# Substitutions in a nanobody designed against UPF0301 protein E0E05_04890

The target is UPF0301 protein E0E05_04890 from Hyphomicrobiales.

Target sequence: MLKQRDQRSETGQFEGRFLVAMPGMNTSIFAESVVYLCAHSEEGAMGFLLNKPATITLSELIGHTEFGKAMALDTATVDRAAGPVRIGGPVDEHRGFVLHSGDYSIDTTIPVSDTIFLTSTVEILKSIVAGHGPHQAAVALGYAGWGAGQLEREIRDNAWLTMDADPEIVFAHNHDDKYPALIDRLGIGAANFIAEGGRA

Starting nanobody sequence: EVQLVESGGGLVQPGGSLTLSCAASGFKLSDAVNAWYRQAPGKKRELVAGVRPSGSTYYMDSVKGRFTISRDNAKNSVYLQMNSLRAEDTAVYYCAAVRFAGPMLDYWGQGTLVTVSS

Co-folded model of the target and the binder:
Amino acid sequence: MLKQRDQRSETGQFEGRFLVAMPGMNTSIFAESVVYLCAHSEEGAMGFLLNKPATITLSELIGHTEFGKAMALDTATVDRAAGPVRIGGPVDEHRGFVLHSGDYSIDTTIPVSDTIFLTSTVEILKSIVAGHGPHQAAVALGYAGWGAGQLEREIRDNAWLTMDADPEIVFAHNHDDKYPALIDRLGIGAANFIAEGGRA
Amino acid sequence: EVQLVESGGGLVQPGGSLTLSCAASGFKLSDAVNAWYRQAPGKKRELVAGVRPSGSTYYMDSVKGRFTISRDNAKNSVYLQMNSLRAEDTAVYYCAAVRFAGPMLDYWGQGTLVTVSS
């Protein structure tokens, strides 16, 4: 159940917010997930899972490119600077996306909130490796997508709770802490609530 | 066919004003993140201002208070009102839109030149 009604327009109502999977969503990569929703419109929505680790590190990802093959990468330094790579979702699962702070901008950078930006070209990864990247970055492979009306139906059916995003959580390197912390902030964990099983 | 067409560029004196327009066809601008970028001679293109589907806006620091982005859904157009223009604002200005219609799709206009010169 949503705790509060929002009087905002339907277009873009949930952009820049977290989606928190209702407990009991158990058959997909969205089970016990936290999503940062970058865009929401009448045509659909796009976001990134924040708490589902990938099996590949940034140094391994870059090592497969011509750039990485030509460079003698210091894997420990690179991976420390970027943090862990995450599975952002099932769409374009081989494409890298970076949510980042506003101290970095190139011609493919778009503003997804007042403080969070999205860049999806290899150039930002090269900048991170070279030590000229943004102060805060979250690297994801792929993204989560919703078609027209789909997210609204899923929220109405209690698959997701929504809340204001916290950039600290977006950029935090520890994936395992995110879902429990947000469930506790929403008051769900204290009730041991079991949602009706629902995949839309 | 999807198109973005910019207009409104020209020569203006320092301290002057211009309004750039970007008319879209083939999709609704209200469904996209709309942005203005600019490219000065010999420099990389940079993000200037944006408006998201919600209507929320973004401005780079150097243009805050001088530039205003707006979207008119009835005309399917986005505008950049530029006031208090400076020589450093001289650039080709590009309108762009990023749609999230299942796939993430980006579209660019051909650009309009703004020259700020005495």

All structures and effects on binding described here are computed predictions, not measurements.

## Step 1: A101T

The binder's Ala101, in CDR3, only grazes target Glu43. For the A101T variant, the predicted affinity declines. No reliable binding pose emerges, so contacts cannot explain the loss. The starting design remains the current lead.

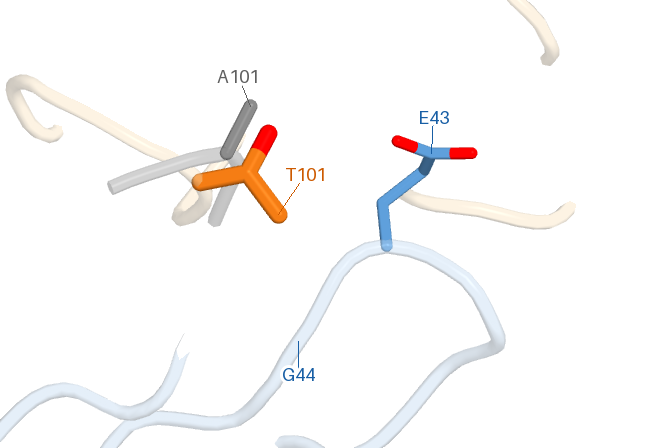
A101T beside target Glu43 and Gly44, with the old side chain in gray, the new one in orange and target residues in blue. Throughout, dashed lines are the polar contacts of just the one model drawn; only those that persist from model to model count as bonds in the text.

## Step 2: D31G

Asp31 in CDR1 rests against target Ser41 and Glu43 and hydrogen-bonds to the Glu42 backbone, bringing its negative charge near both glutamates. D31G is predicted to leave the complex about as stable as before and is not kept. Glycine makes only faint contact with Ser41 and Glu43, and binder Arg99 loses its salt bridge to Glu43. Relief from repulsion may offset the lost contacts.

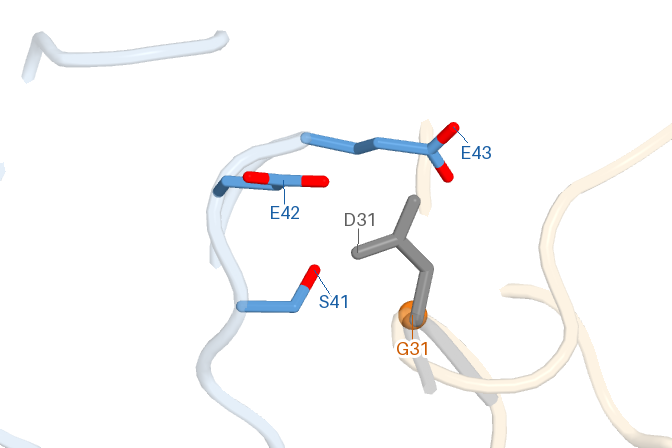
D31G with target Ser41, Glu42 and Glu43.

## Step 3: P53N

Pro53 in CDR2 lies against target Ser41. Variant P53N shows a loss in computed affinity, so proline stays. Asparagine touches target His40 and hydrogen-bonds to Glu15, while binder Arg52 loses its salt bridge to that glutamate. The new bonds may be a poor exchange for the charge pair and proline's nonpolar ring.

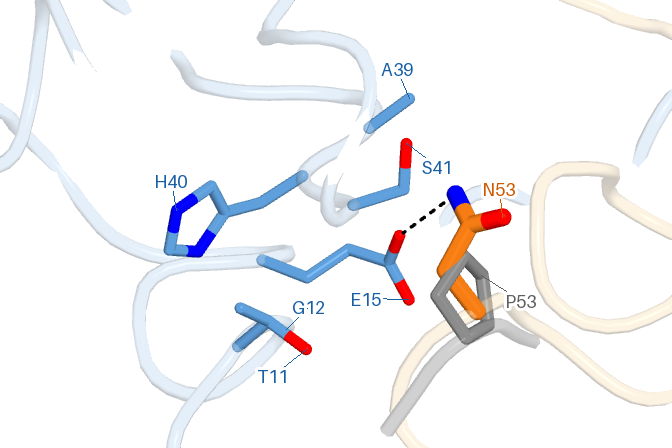
P53N with target Glu15, His40 and Ser41.

## Step 4: R99Y

Arg99 in CDR3 forms a salt bridge with target Glu43. For the R99Y variant, predicted affinity declines sharply, and the current lead stands. The variant cannot be placed reliably on the target. A neutral aromatic ring may suit this acidic spot poorly, though the bridge alone is an incomplete explanation, since D31G loses it without a net penalty.

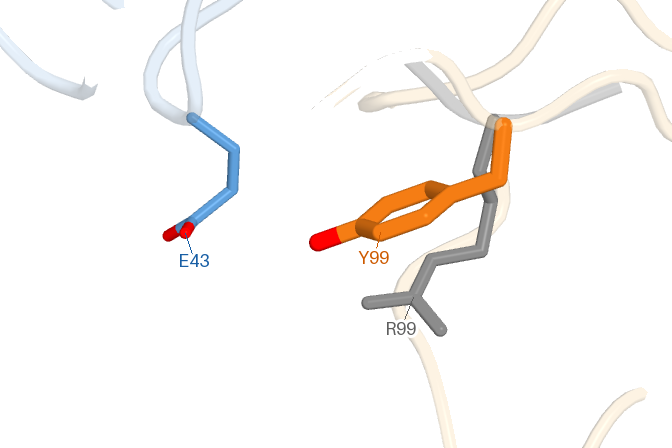
R99Y with target Glu43.

## Step 5: M104Y

Met104 in CDR3 contributes a hydrogen bond from its backbone to target Tyr143. M104Y greatly stabilizes the modelled complex and becomes the current lead.

Tyr104 keeps that bond, adds one from its backbone to target Arg95, and nestles among target Met46, Phe97, Leu118 and Tyr143. The ring probably fills a hydrophobic patch that methionine leaves unused. Elsewhere, binder Val33 meets target Ile110, and binder Arg45 forms a salt bridge with target Asp107.

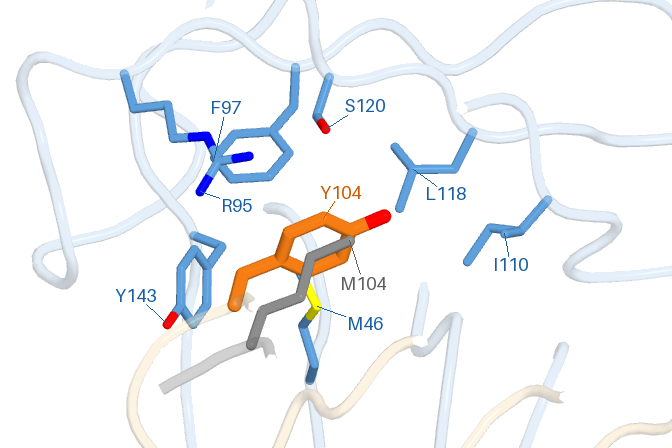
M104Y with target Met46, Arg95, Phe97, Leu118 and Tyr143.

## Step 6: F100Q

Phe100 in CDR3 contacts target Ala39, His40, Ser41, Ala45 and Met46. Variant F100Q shows a large loss in predicted affinity and is dropped. Its pose is uncertain, but a flexible polar amide is probably a poor replacement for a ring lying against alanine and methionine side chains.

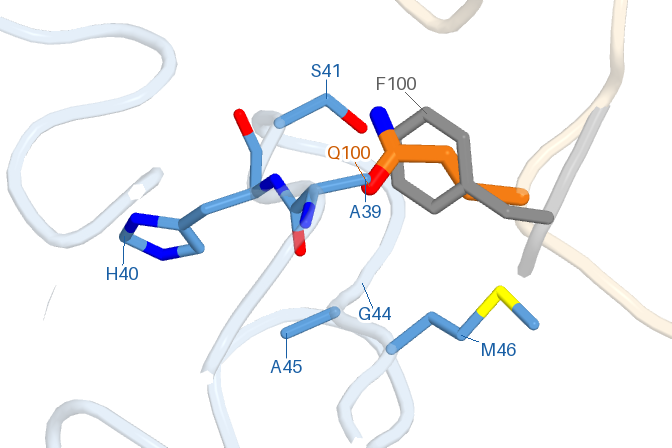
F100Q, overlaid on the earlier design's pose, with target Ala39, His40, Ser41, Ala45 and Met46.

## Step 7: G102Y

Gly102 in CDR3 hydrogen-bonds through its backbone to target Tyr143. For the G102Y variant, computed affinity falls steeply, so glycine is retained. No dependable pose is found. The loop may lack room for a ring here, or may need a backbone shape that glycine adopts most easily.

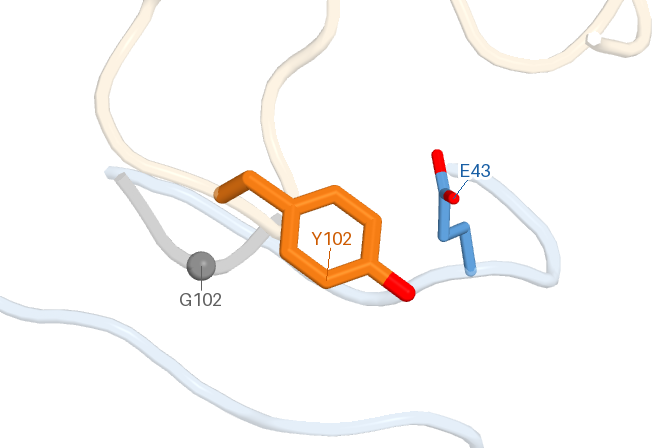
G102Y with target Glu43.

## Step 8: P53L, R99G and G102P

In the current lead, Pro53 sits against target His40 and Ser41, Arg99 just brushes target Glu43, and the Gly102 backbone bonds to target Tyr143. Together, P53L, R99G and G102P strongly destabilize the predicted complex, and none is kept. The binding geometry is unresolved. Proline at 102 could distort CDR3 and glycine at 99 could loosen it, but the three effects cannot be separated.

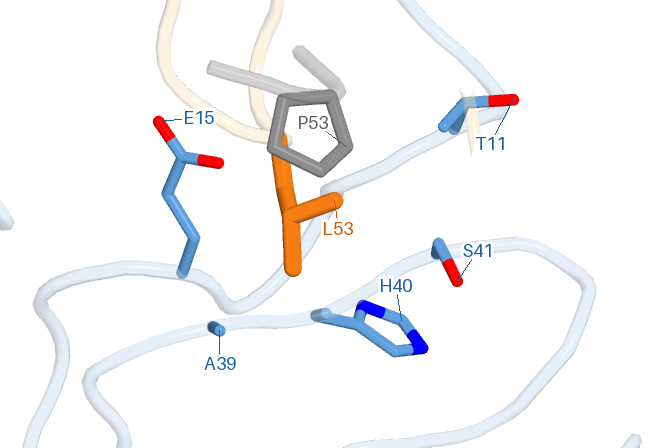
P53L, overlaid on the earlier design's pose, with target Glu15, His40 and Ser41.

## Step 9: P53S

Binder Pro53, still against target His40 and Ser41, now changes alone. Variant P53S shows a large loss in expected affinity and is discarded. Serine only skims target Thr11, Glu15, His40 and Ser41. Taken with P53N, this suggests that the site prefers nonpolar bulk to a small polar group.

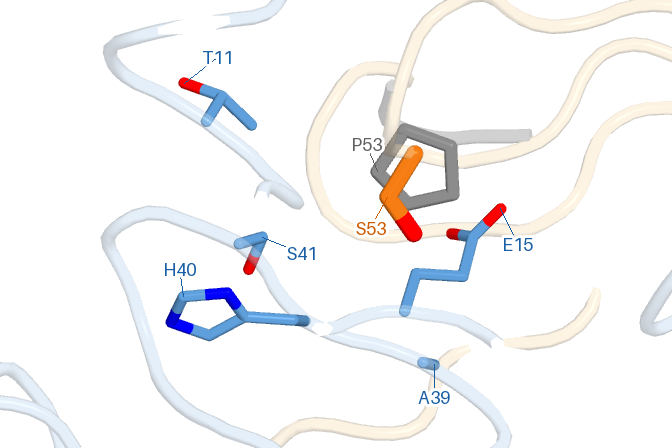
P53S with target Thr11, Glu15, His40 and Ser41.

## Step 10: S54D

Ser54 in CDR2 touches target Glu15 and hydrogen-bonds to it through both backbone and side chain. For the S54D variant, predicted affinity drops markedly, so serine stays. There is no trustworthy pose, but replacing a hydrogen-bond donor with a negative charge beside Glu15 probably turns attraction into repulsion.

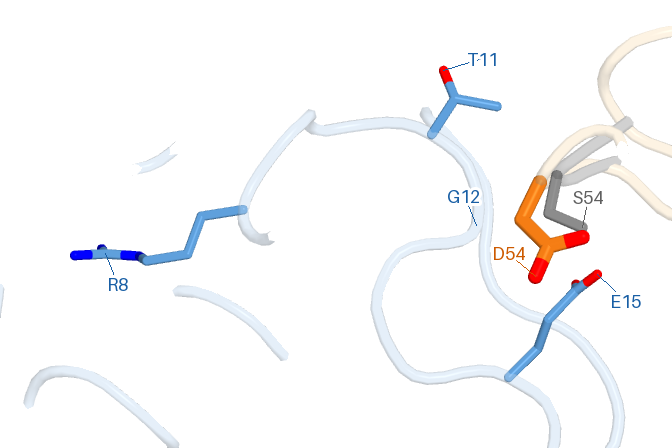
S54D with target Arg8, Thr11, Gly12 and Glu15.

## Step 11: D31N

Binder Asp31 now hydrogen-bonds to target Ser41 and rests against both it and the like-charged Glu43. D31N stabilizes the modelled complex and joins M104Y in the current lead.

Asparagine stays against both residues and hydrogen-bonds to Glu43, although binder Arg45 loses its salt bridge to target Asp107. Unlike glycine, the amide removes the charge while preserving the packing, which likely accounts for the gain.

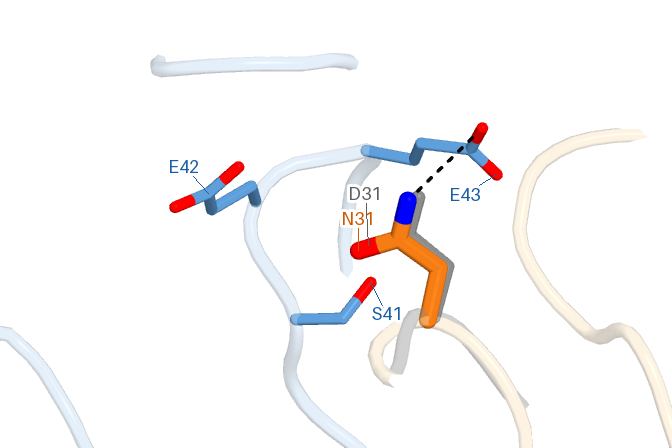
D31N with target Ser41, Glu42 and Glu43.

## Step 12: A101T

In the current lead, Ala101 sits against target Glu43. Variant A101T shows essentially no change in predicted affinity and is not adopted. Threonine hydrogen-bonds to Glu43 and touches target Gly44, and the binder's Arg45 salt bridge returns. However, binder Tyr104 loses its backbone bond to target Tyr143, so gains and losses may cancel. The contrast with step 1 suggests that this substitution's effect depends on the surrounding sequence.

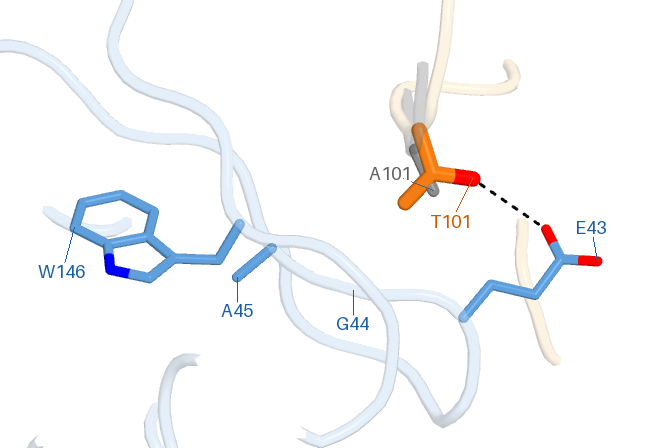
A101T with target Glu43, Gly44, Ala45 and Trp146.

## Step 13: P53I, A101T and P103R

Binder Pro53 contacts target His40 and Ser41. In CDR3, Ala101 contacts target Glu43, and Pro103 scarcely reaches target Tyr143. For the variant with P53I, A101T and P103R, predicted affinity improves, and all three enter the current lead.

Ile53 keeps proline's contacts and adds target Thr11, while Thr101 stays against Glu43. Arg103 lies on target Val91 and forms a salt bridge with Asp92. The framework shifts too: its Tyr37 and Lys44 gain target Thr108 and Ile106, respectively, while its Leu47 leaves target Pro111 and Phe117. The added charge pair and nonpolar packing are plausible contributors, but no single substitution can be credited.

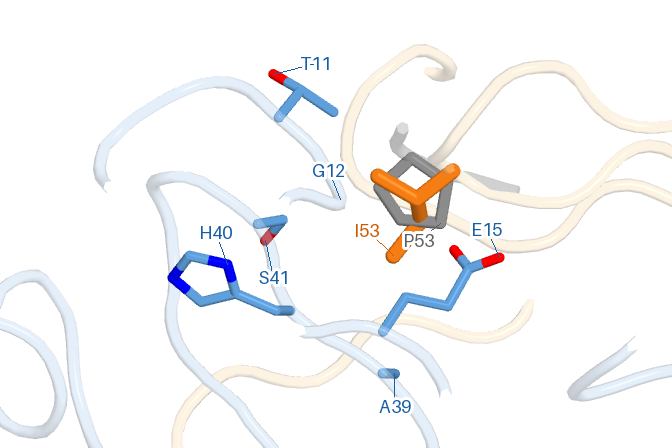
P53I with target Thr11, His40 and Ser41.

## Step 14: R52Y, I53L and Y58F

All three positions lie in CDR2. Arg52 forms salt bridges with target Glu15 and Asp114 and runs along Pro111, Val112 and Ser113. Binder Ile53 contacts target Thr11, His40 and Ser41, and binder Tyr58 contacts target Pro111 and Phe117. The combination of R52Y, I53L and Y58F greatly destabilizes the computed complex and is not kept.

Tyr52 hydrogen-bonds to target Ser113 and Asp114 but cannot form either salt bridge. Leu53 lies against target Glu15, Ala39 and His40, and Phe58 retains tyrosine's partners. Removing a positive charge from between two acids is a likely cause, although it is not tested alone.

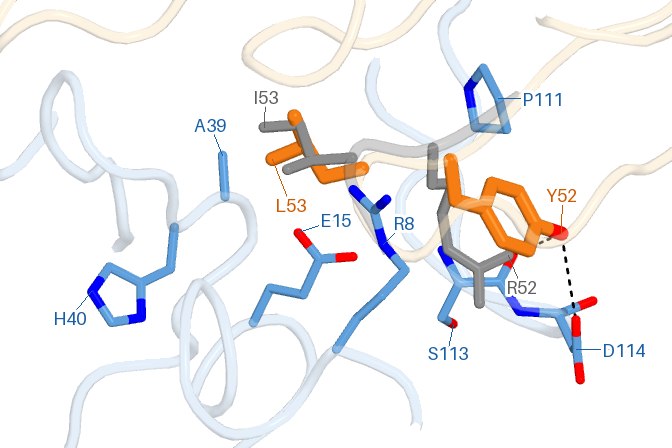
R52Y and I53L with target Glu15, His40, Pro111, Ser113 and Asp114.

## Step 15: S54R, G102L and R103F

Binder Ser54 hydrogen-bonds to target Glu15. In CDR3, Gly102 shares a backbone hydrogen bond with target Trp146, and Arg103 engages target Val91 and Asp92. The variant with S54R, G102L and R103F shows a large loss in predicted affinity, leaving the current lead in place. No credible pose is available to apportion the loss. Crowding at 102 would fit the other substitutions there, and removing the serine hydroxyl or the charge facing Asp92 may also matter.

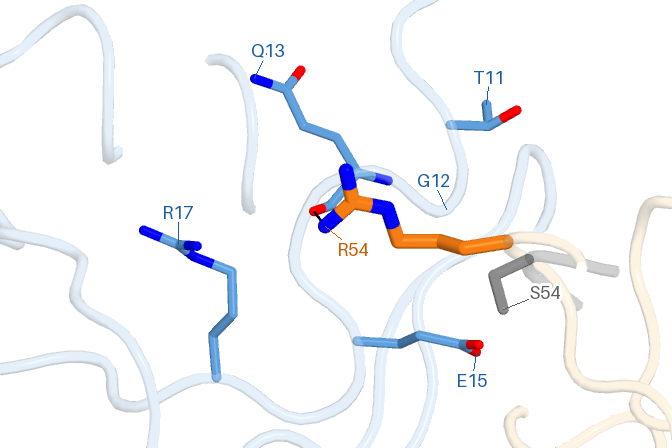
S54R with target Thr11, Gln13, Glu15 and Arg17.

## The final design and the target's preferences

The best design is that of step 13, carrying D31N, P53I, A101T, P103R and M104Y. It is predicted to bind far better than the starting nanobody, and its interface is modelled with confidence.

Final sequence: EVQLVESGGGLVQPGGSLTLSCAASGFKLSNAVNAWYRQAPGKKRELVAGVRISGSTYYMDSVKGRFTISRDNAKNSVYLQMNSLRAEDTAVYYCAAVRFTGRYLDYWGQGTLVTVSS

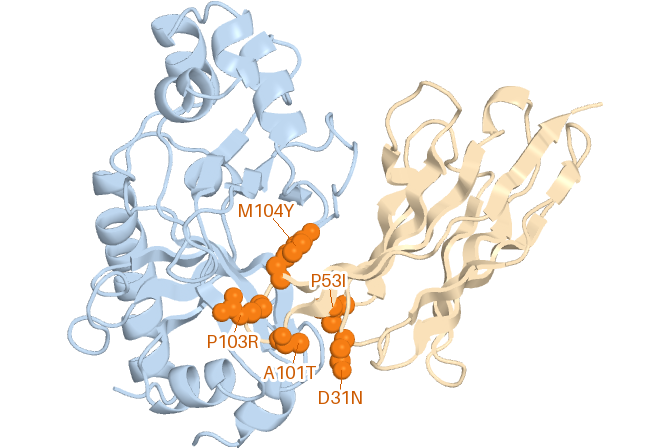
The whole final complex, with the target in pale blue, the binder in pale orange and side chains that differ from the start as orange spheres.

In CDR3, the predictions favor two aromatic anchors: Phe100 against target Ala39 and Met46, and Tyr104 against target Met46, Phe97 and Tyr143. Between them they favor glycine at 102, and a polar replacement for Phe100 is best avoided. Binder Val33, Tyr37, Tyr58 and Val98 add packing along the target stretch from Asp107 to Phe117, though none is tested individually.

Opposite the target's acidic residues, the predictions favor positive charges or neutral hydrogen-bond donors. Binder Asn31 and Arg99 face target Glu43, binder Ser54 faces Glu15, and binder Arg52 spans Glu15 and Asp114. Binder Arg103 pairs with target Asp92, and position 53 appears to suit proline or isoleucine. The support for Arg52, Ile53 and Arg103 rests on contacts and combined substitutions. The predictions argue against acidic side chains at binder positions 31 and 54, small polar ones at 53, and tyrosine at 99 or 102.